The binder in this study covered a helical patch on the surface of a GNAT family N-acetyltransferase from Halieaceae. The patch combined small side chains, which a helix can approach closely, with aromatic rings and an acidic edge.

Target sequence: MPPPWHGQAMSSRWSAFSRISPASSNPMLSYPQDVLLTDRLFMRKIDQSDLAALYPVHSVDAVNRFLPYETWQSFEDAEKWWQRTSERMDSGTGIQFVIGLRQNGELIGSCTLFAYDEPARRAEVGYVLGQAYWGRKLGGEAVHGLLDFAFSRLALRRIEARVDTRNVASARLLQRLGFSSEGCLRQWQQDCDLQLFGLLREEWP

Starting design, a 71-residue minibinder: MTEKEKFRKLFEEKLAAFLKENPEYKVSEEEVFERAWEIYKDVGERLGLSESKRDSNLVALAVQLAVKNPR

The two are predicted to dock like this:
Amino acid sequence: MPPPWHGQAMSSRWSAFSRISPASSNPMLSYPQDVLLTDRLFMRKIDQSDLAALYPVHSVDAVNRFLPYETWQSFEDAEKWWQRTSERMDSGTGIQFVIGLRQNGELIGSCTLFAYDEPARRAEVGYVLGQAYWGRKLGGEAVHGLLDFAFSRLALRRIEARVDTRNVASARLLQRLGFSSEGCLRQWQQDCDLQLFGLLREEWP
Amino acid sequence: MTEKEKFRKLFEEKLAAFLKENPEYKVSEEEVFERAWEIYKDVGERLGLSESKRDSNLVALAVQLAVKNPR
């Protein structure tokens, strides 16, 4: 099943107020010095050259069904996605990894921490996998590895996820990872309700 | 071998794979090769990829775009 939504929407909702950055700090989400590893996966910082490998992931309608952007139909669509991703990385409010198979180096998707709120040390999590890799528990494995990094290395206090209420598979994945359901955000986007999930540092083993 | 000759070898493989998975498309190699080559060069440059870093993923992308967007 595709991941929960991977959002630019929160930055647009905060843009008028959040452009007044606190003068007292400049803490940014940072990448690990090394690759994050799981049993079957590696996750490393995305590079623009990865767009060619990510194109088959995002050019499938089923993959994008619950994502806040259209299926890629041209390389310009990939470049628009890259521009938004780069802006989040440059602002320090998001970090983006590619997900690859350790066995052969093939890139199969991406994952992210975004909407970082530095005073609260809180962020949101998202991921996407190519459709060929669904149903193999690879999504949960990737998010588990990302959560380990977020809680142990970045010392975040809380991770959130917002999932279209119709996306039952993602909701079940989050619950298996220990997220608590914290409510329904009714009519959050374009005729959809989102289920809010939260996970706290003290809940992560 | 030239870059275009290396591209043709992978192009043939990737086009065959794409058409197998997308049987609604009825194109020959001859019909799409030059368009795919143009896309490969253009996207490779836009991604900042030197010739040695251009791999089968770029070829596959060029094939898909050439077949789906013929002009």

All structures and binding effects described here came from computational prediction, and none was measured.

The binder's second helix placed Val43, Arg46 and Leu47 around the target's Phe75, and Leu49, in the following loop, met the target's Ser49. From the third helix, Asn57 lay against the target's Ala52 and Ala53, while Leu61, Gln64 and Leu65 gathered around the target's Tyr55.

## Design 1: Arg46Lys/Leu47Trp

Arg46Lys/Leu47Trp ranked far worse than the starting design. The binder's Arg46 had rested against the target's Phe75 and formed a salt bridge with Glu79, while Leu47 had nestled among the target's Gln48, Ser49, Leu51 and Phe75. The mutant could not be placed with confidence, so its contacts were unknown. Lysine lacks arginine's flat guanidinium group, and tryptophan is much bulkier than leucine, so either change could have been responsible.

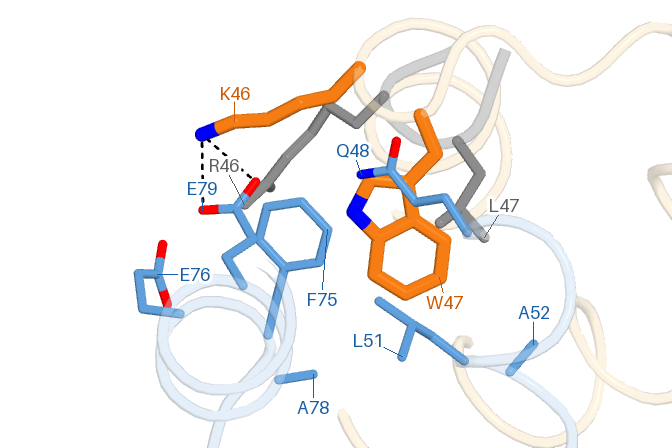
Arg46Lys/Leu47Trp near the target's Gln48, Leu51, Phe75 and Glu79, with old side chains in gray, new ones in orange and target residues in blue. These views use one predicted model apiece and draw its polar contacts as dashes; a bond that most other predictions lack is treated as absent in the text.

## Design 2: Val43Tyr/Leu58Phe

Val43Tyr/Leu58Phe was predicted to diminish binding sharply. The binder's Val43 had touched the target's Phe75, and Leu58 had only grazed the target's Ala52. No reliable arrangement of the two proteins emerged. Both mutations introduced large rings that may have crowded the interface or the binder's own helices, but their effects could not be separated.

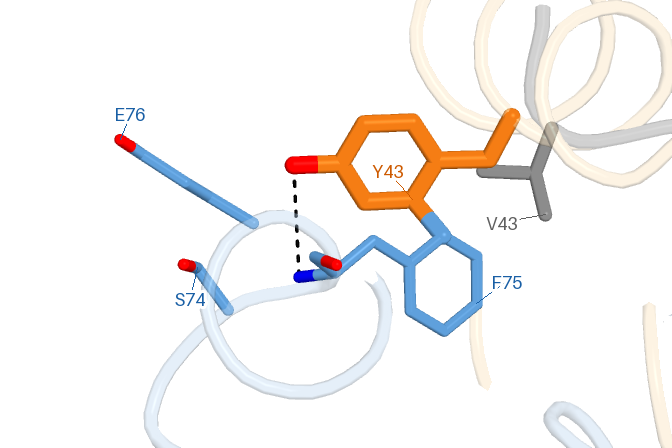
Val43Tyr beside the target's Ser74, Phe75 and Glu76.

## Design 3: Arg46His

With Arg46His, computed binding went down steeply, and the binder's position became uncertain. Histidine is shorter than arginine and mostly uncharged at neutral pH. It probably could not both cover the target's Phe75 and pair with Glu79, as the binder's Arg46 had done.

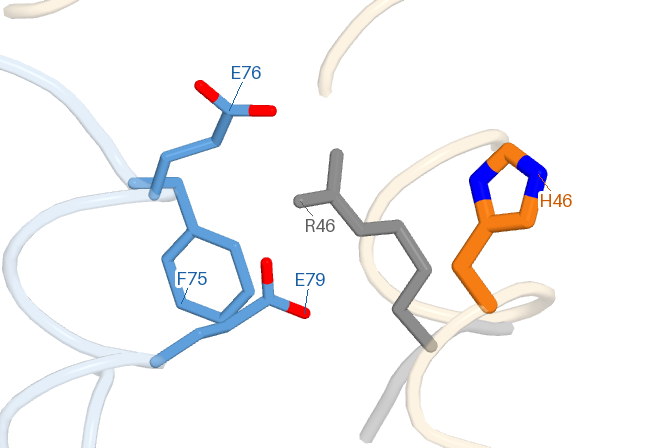
Arg46His, overlaid on the earlier design's pose, with the target's Phe75, Glu76 and Glu79.

## Design 4: Val43Pro/Leu47Phe

Val43Pro/Leu47Phe was computed to be highly unfavorable. Both original binder residues had touched the target's Phe75, and the mutant yielded no trustworthy complex. Proline lacks the backbone NH that a helix uses for hydrogen bonding, and phenylalanine's rigid ring may not have fitted where leucine had sat. This design alone could not apportion the loss.

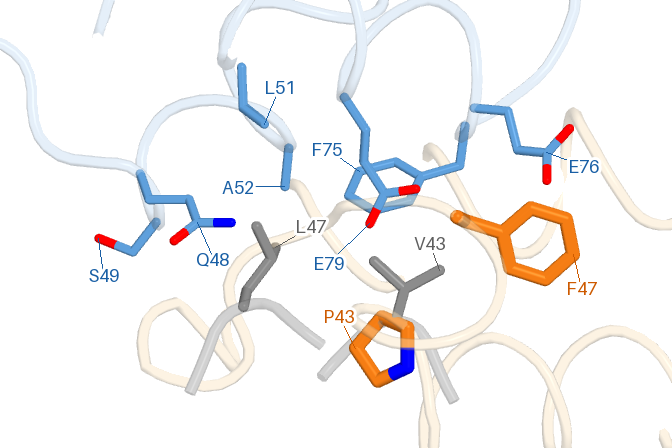
Val43Pro/Leu47Phe, superimposed on the earlier design's pose, near the target's Gln48, Ser49, Leu51 and Phe75.

## Design 5: Val43Pro

Val43Pro alone also ranked far worse than the starting design, again without a dependable placement. Proline was therefore sufficient for a large predicted loss, which left the effect of Leu47Phe unresolved. It plausibly distorted the binder's second helix, disturbing Arg46 and Leu47 as well as valine's own contact with the target's Phe75.

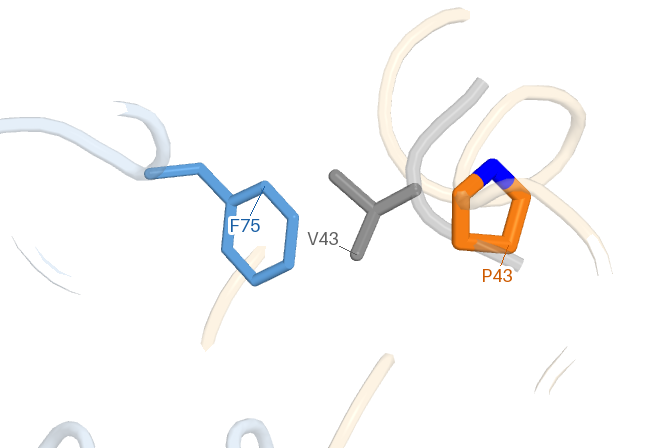
Val43Pro, overlaid on the earlier design's pose, next to the target's Phe75.

## Design 6: Leu47Arg

Predicted binding was much weaker with Leu47Arg, and the complex was too uncertain to interpret. The binder's Leu47 had occupied a partly nonpolar niche lined by the target's Leu51 and Phe75. Arginine is longer and costly to shield from water, so both its shape and its charge probably suited that niche poorly.

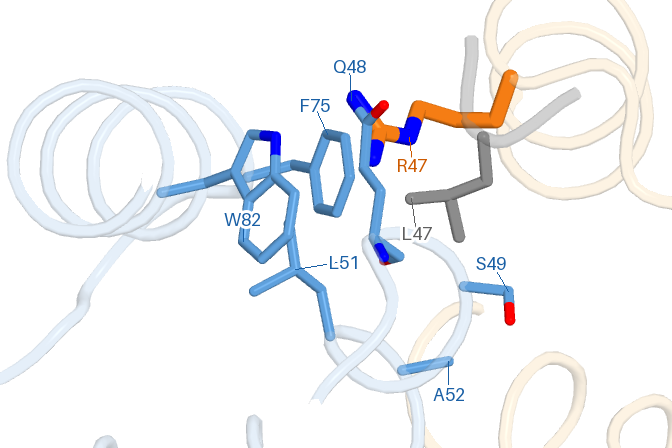
Leu47Arg, set onto the earlier design's pose, among the target's Gln48, Ser49, Leu51, Phe75 and Trp82.

## Design 7: Leu61Ala

Leu61Ala ranked worse than the starting design. The binder's Leu61 had spanned the target's Ala52, Tyr55 and Phe75, whereas alanine only brushed Ala52 and Tyr55. The binder's Arg46 also lost its contact with Phe75.

Elsewhere, the binder's Leu65 reached the target's Ser74, and its Lys68 and Asn69 made hydrogen bonds to the target backbone at Ser59 and Gln73, respectively. These gains apparently did not compensate for the lost hydrophobic packing at the center of the interface. The starting design remained the best so far.

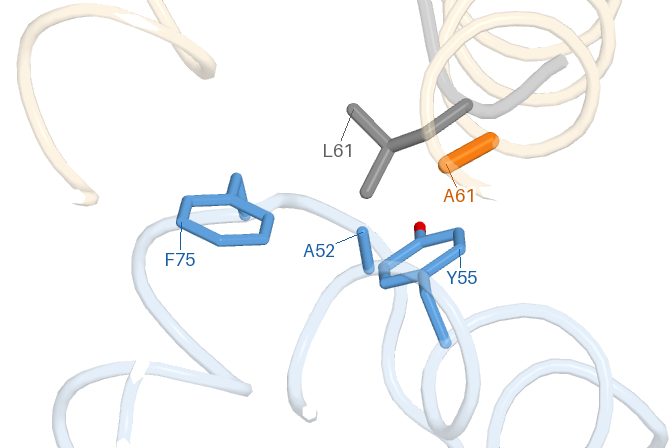
Leu61Ala facing the target's Ala52, Tyr55 and Phe75.

## Design 8: Asn57Ser/Gln64Ile

Asn57Ser/Gln64Ile was predicted to boost binding, and it became the best design so far. The binder's Ser57 kept asparagine's contacts with the target's Ala52 and Ala53. Ile64 gave up glutamine's hydrogen bond to the target's Ser59, but stayed against Tyr55 and added Pro56, two rings that suit a hydrophobic partner.

The new contacts that the binder's Leu65, Lys68 and Asn69 had made in design 7 appeared here too. Since they had also accompanied a worse result, they did not guarantee an improvement. Neither mutation could be credited individually, and both were carried forward.

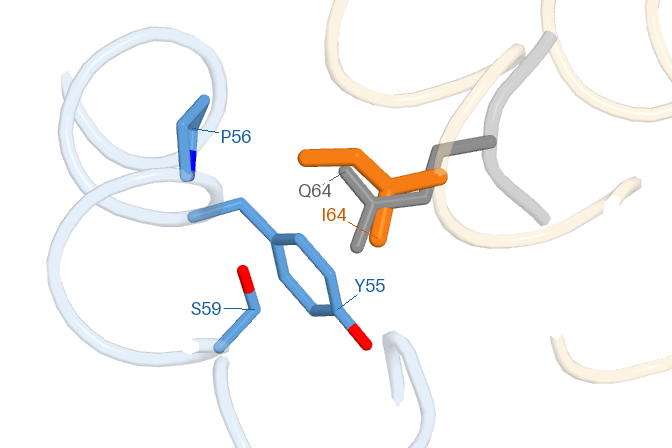
Gln64Ile beside the target's Tyr55, Pro56 and Ser59.

## Design 9: Leu47Met

Leu47Met ranked far below the best design so far. The binder's Leu47 had fitted among the target's Gln48, Ser49, Leu51 and Phe75, but methionine left the binding geometry unresolved. Methionine is hydrophobic and similar in size, though unbranched and more flexible. The result suggested that leucine's particular shape mattered, although the contacts did not explain so large a drop.

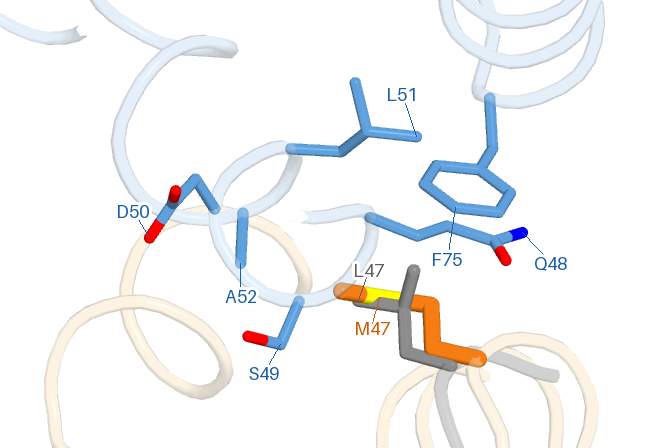
Leu47Met among the target's Gln48, Ser49, Leu51, Ala52 and Phe75.

## Design 10: Leu47Asn/Leu49Ala

Computed binding fell far with Leu47Asn/Leu49Ala, and no credible complex was obtained. Asparagine put a polar amide where the binder's Leu47 had met the target's Leu51 and Phe75, while alanine shortened the loop residue that had touched the target's Ser49. The loss agreed with a preference for leucine at position 47, but Leu49Ala could also have contributed.

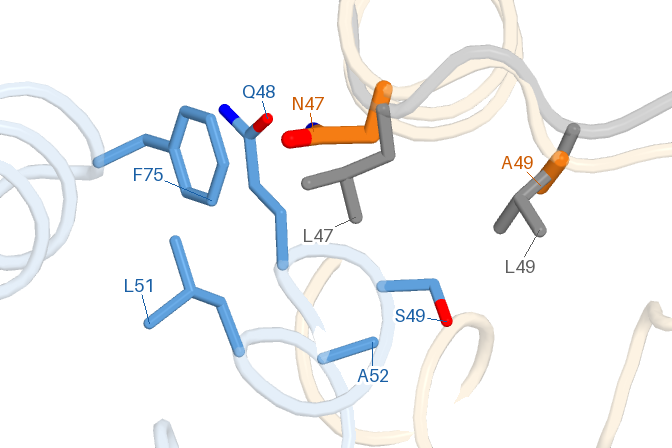
Leu47Asn/Leu49Ala, overlaid on the earlier design's pose, near the target's Gln48, Ser49, Leu51 and Phe75.

## Design 11: Leu65Trp

Leu65Trp was computed to be strongly unfavorable. The binder's Leu65 had lain against the target's Tyr55 and Ser74, and the tryptophan variant could not be positioned reliably. An aromatic partner for Tyr55 might seem attractive, but the indole was probably too large for this space.

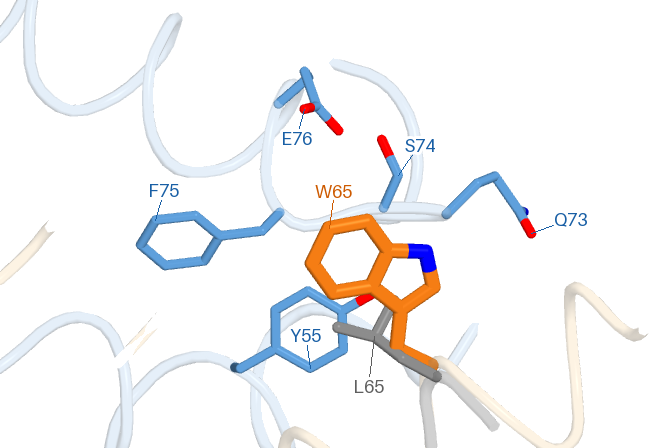
Leu65Trp near the target's Tyr55, Gln73, Ser74 and Phe75.

## Design 12: Lys68Arg

Lys68Arg left predicted binding essentially unchanged. Like lysine, arginine at this binder position made a hydrogen bond to the backbone of the target's Ser59. Both long, positive side chains can donate to a carbonyl, which probably made them interchangeable here. The best design so far kept Lys68.

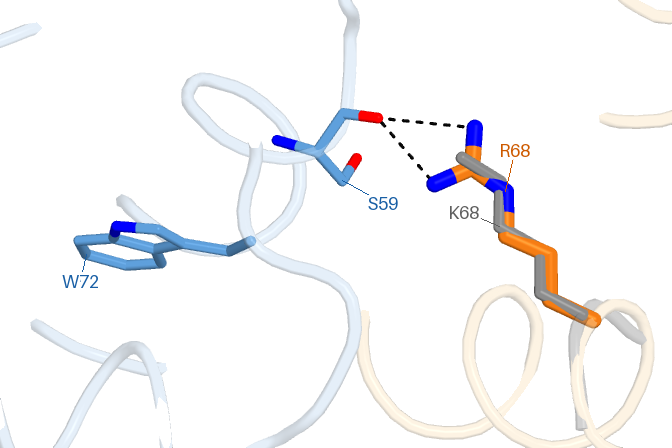
Lys68Arg with the target's Ser59 and Trp72.

## Design 13: Ser57Lys

Ser57Lys made predicted binding far weaker and left the binder's placement in doubt. The binder's Ser57 had sat directly against the target's Ala52 and Ala53. Such a close approach to a helix likely left little room for a long, charged side chain.

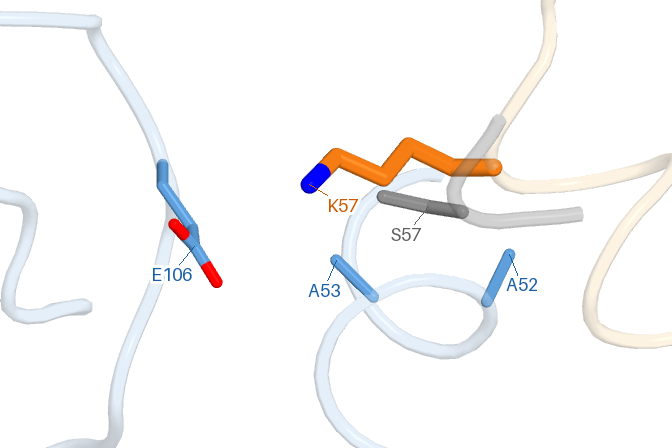
Ser57Lys near the target's Ala52, Ala53 and Glu106.

## Design 14: Ser57Ala

Ser57Ala ranked better and was carried forward in the new best design so far. The binder's Ala57 touched the target's Ala52 and Ala53, just as serine had, so the contacts alone did not explain the gain. Alanine offers a nonpolar match to their methyl groups, has no hydroxyl to bury and favors helices more than serine does. Any of these properties could have helped.

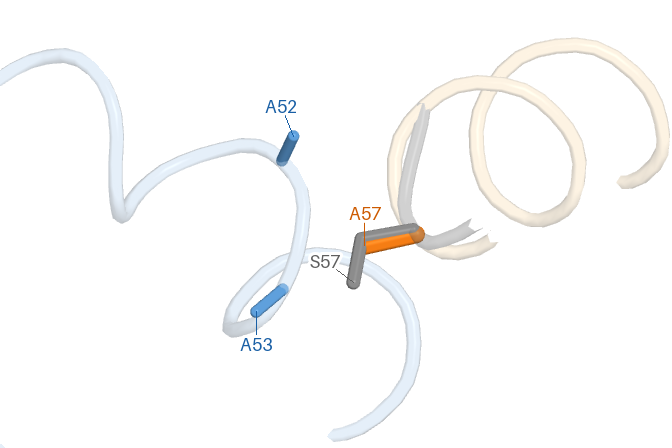
Ser57Ala against the target's Ala52 and Ala53.

## Design 15: Arg46Lys/Leu58Met

Arg46Lys/Leu58Met ranked far worse than the best design so far. By this stage, the binder's Arg46 lay against the target's Phe75 and formed salt bridges with both Glu76 and Glu79, while Leu58 rested on the target's Ala52. The mutant gave no convincing complex. Lysine may have bridged the glutamates less well than arginine, but Arg46Lys was never tested alone, so Leu58Met could not be excluded as the cause.

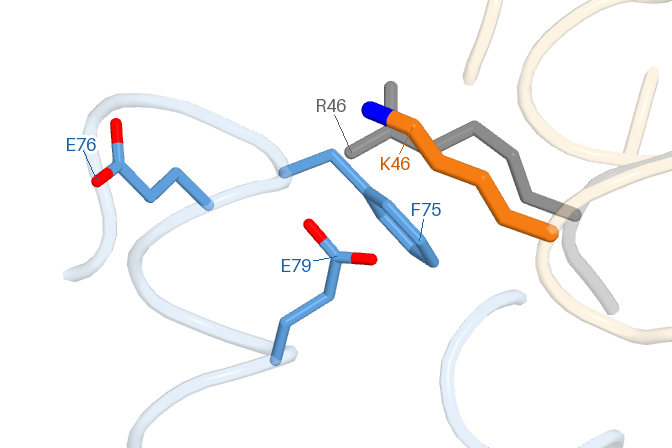
Arg46Lys beside the target's Phe75, Glu76 and Glu79.

## What the predictions favored

Design 14 was the best overall. It differed from the starting design by Asn57Ala/Gln64Ile, ranked far better, and had a confidently predicted interface.

Final sequence: MTEKEKFRKLFEEKLAAFLKENPEYKVSEEEVFERAWEIYKDVGERLGLSESKRDSALVALAVILAVKNPR

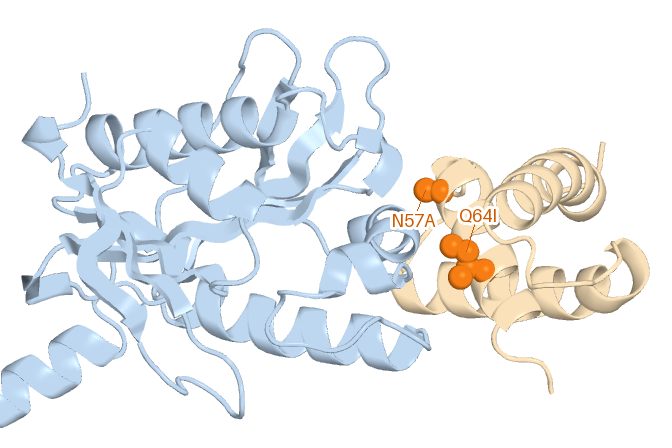
The whole final complex, with the target in pale blue, the binder in pale orange and the side chains changed by Asn57Ala/Gln64Ile as orange spheres.

The predictions favored medium-sized aliphatic side chains around the target's Tyr55 and Phe75. The binder's Leu61 linked both rings, supported by Val43 and Leu47 at Phe75 and by Ile64 and Leu65 at Tyr55, although Ile64 was only tested alongside another mutation. Position 47 appeared especially selective, with even methionine ranking far below leucine.

Against the target's Ala52 and Ala53, the predictions preferred a small, nonpolar residue at binder position 57. At the acidic edge they favored keeping Arg46, which joined the target's Phe75 to Glu76 and Glu79, while position 68 accepted either lysine or arginine. They argued against proline at position 43, a shortened side chain at 61, long charged residues at 47 or 57, and tryptophan at 65. Every design that introduced a large aromatic ring ranked far worse, so the predictions pointed toward a close fit from compact side chains.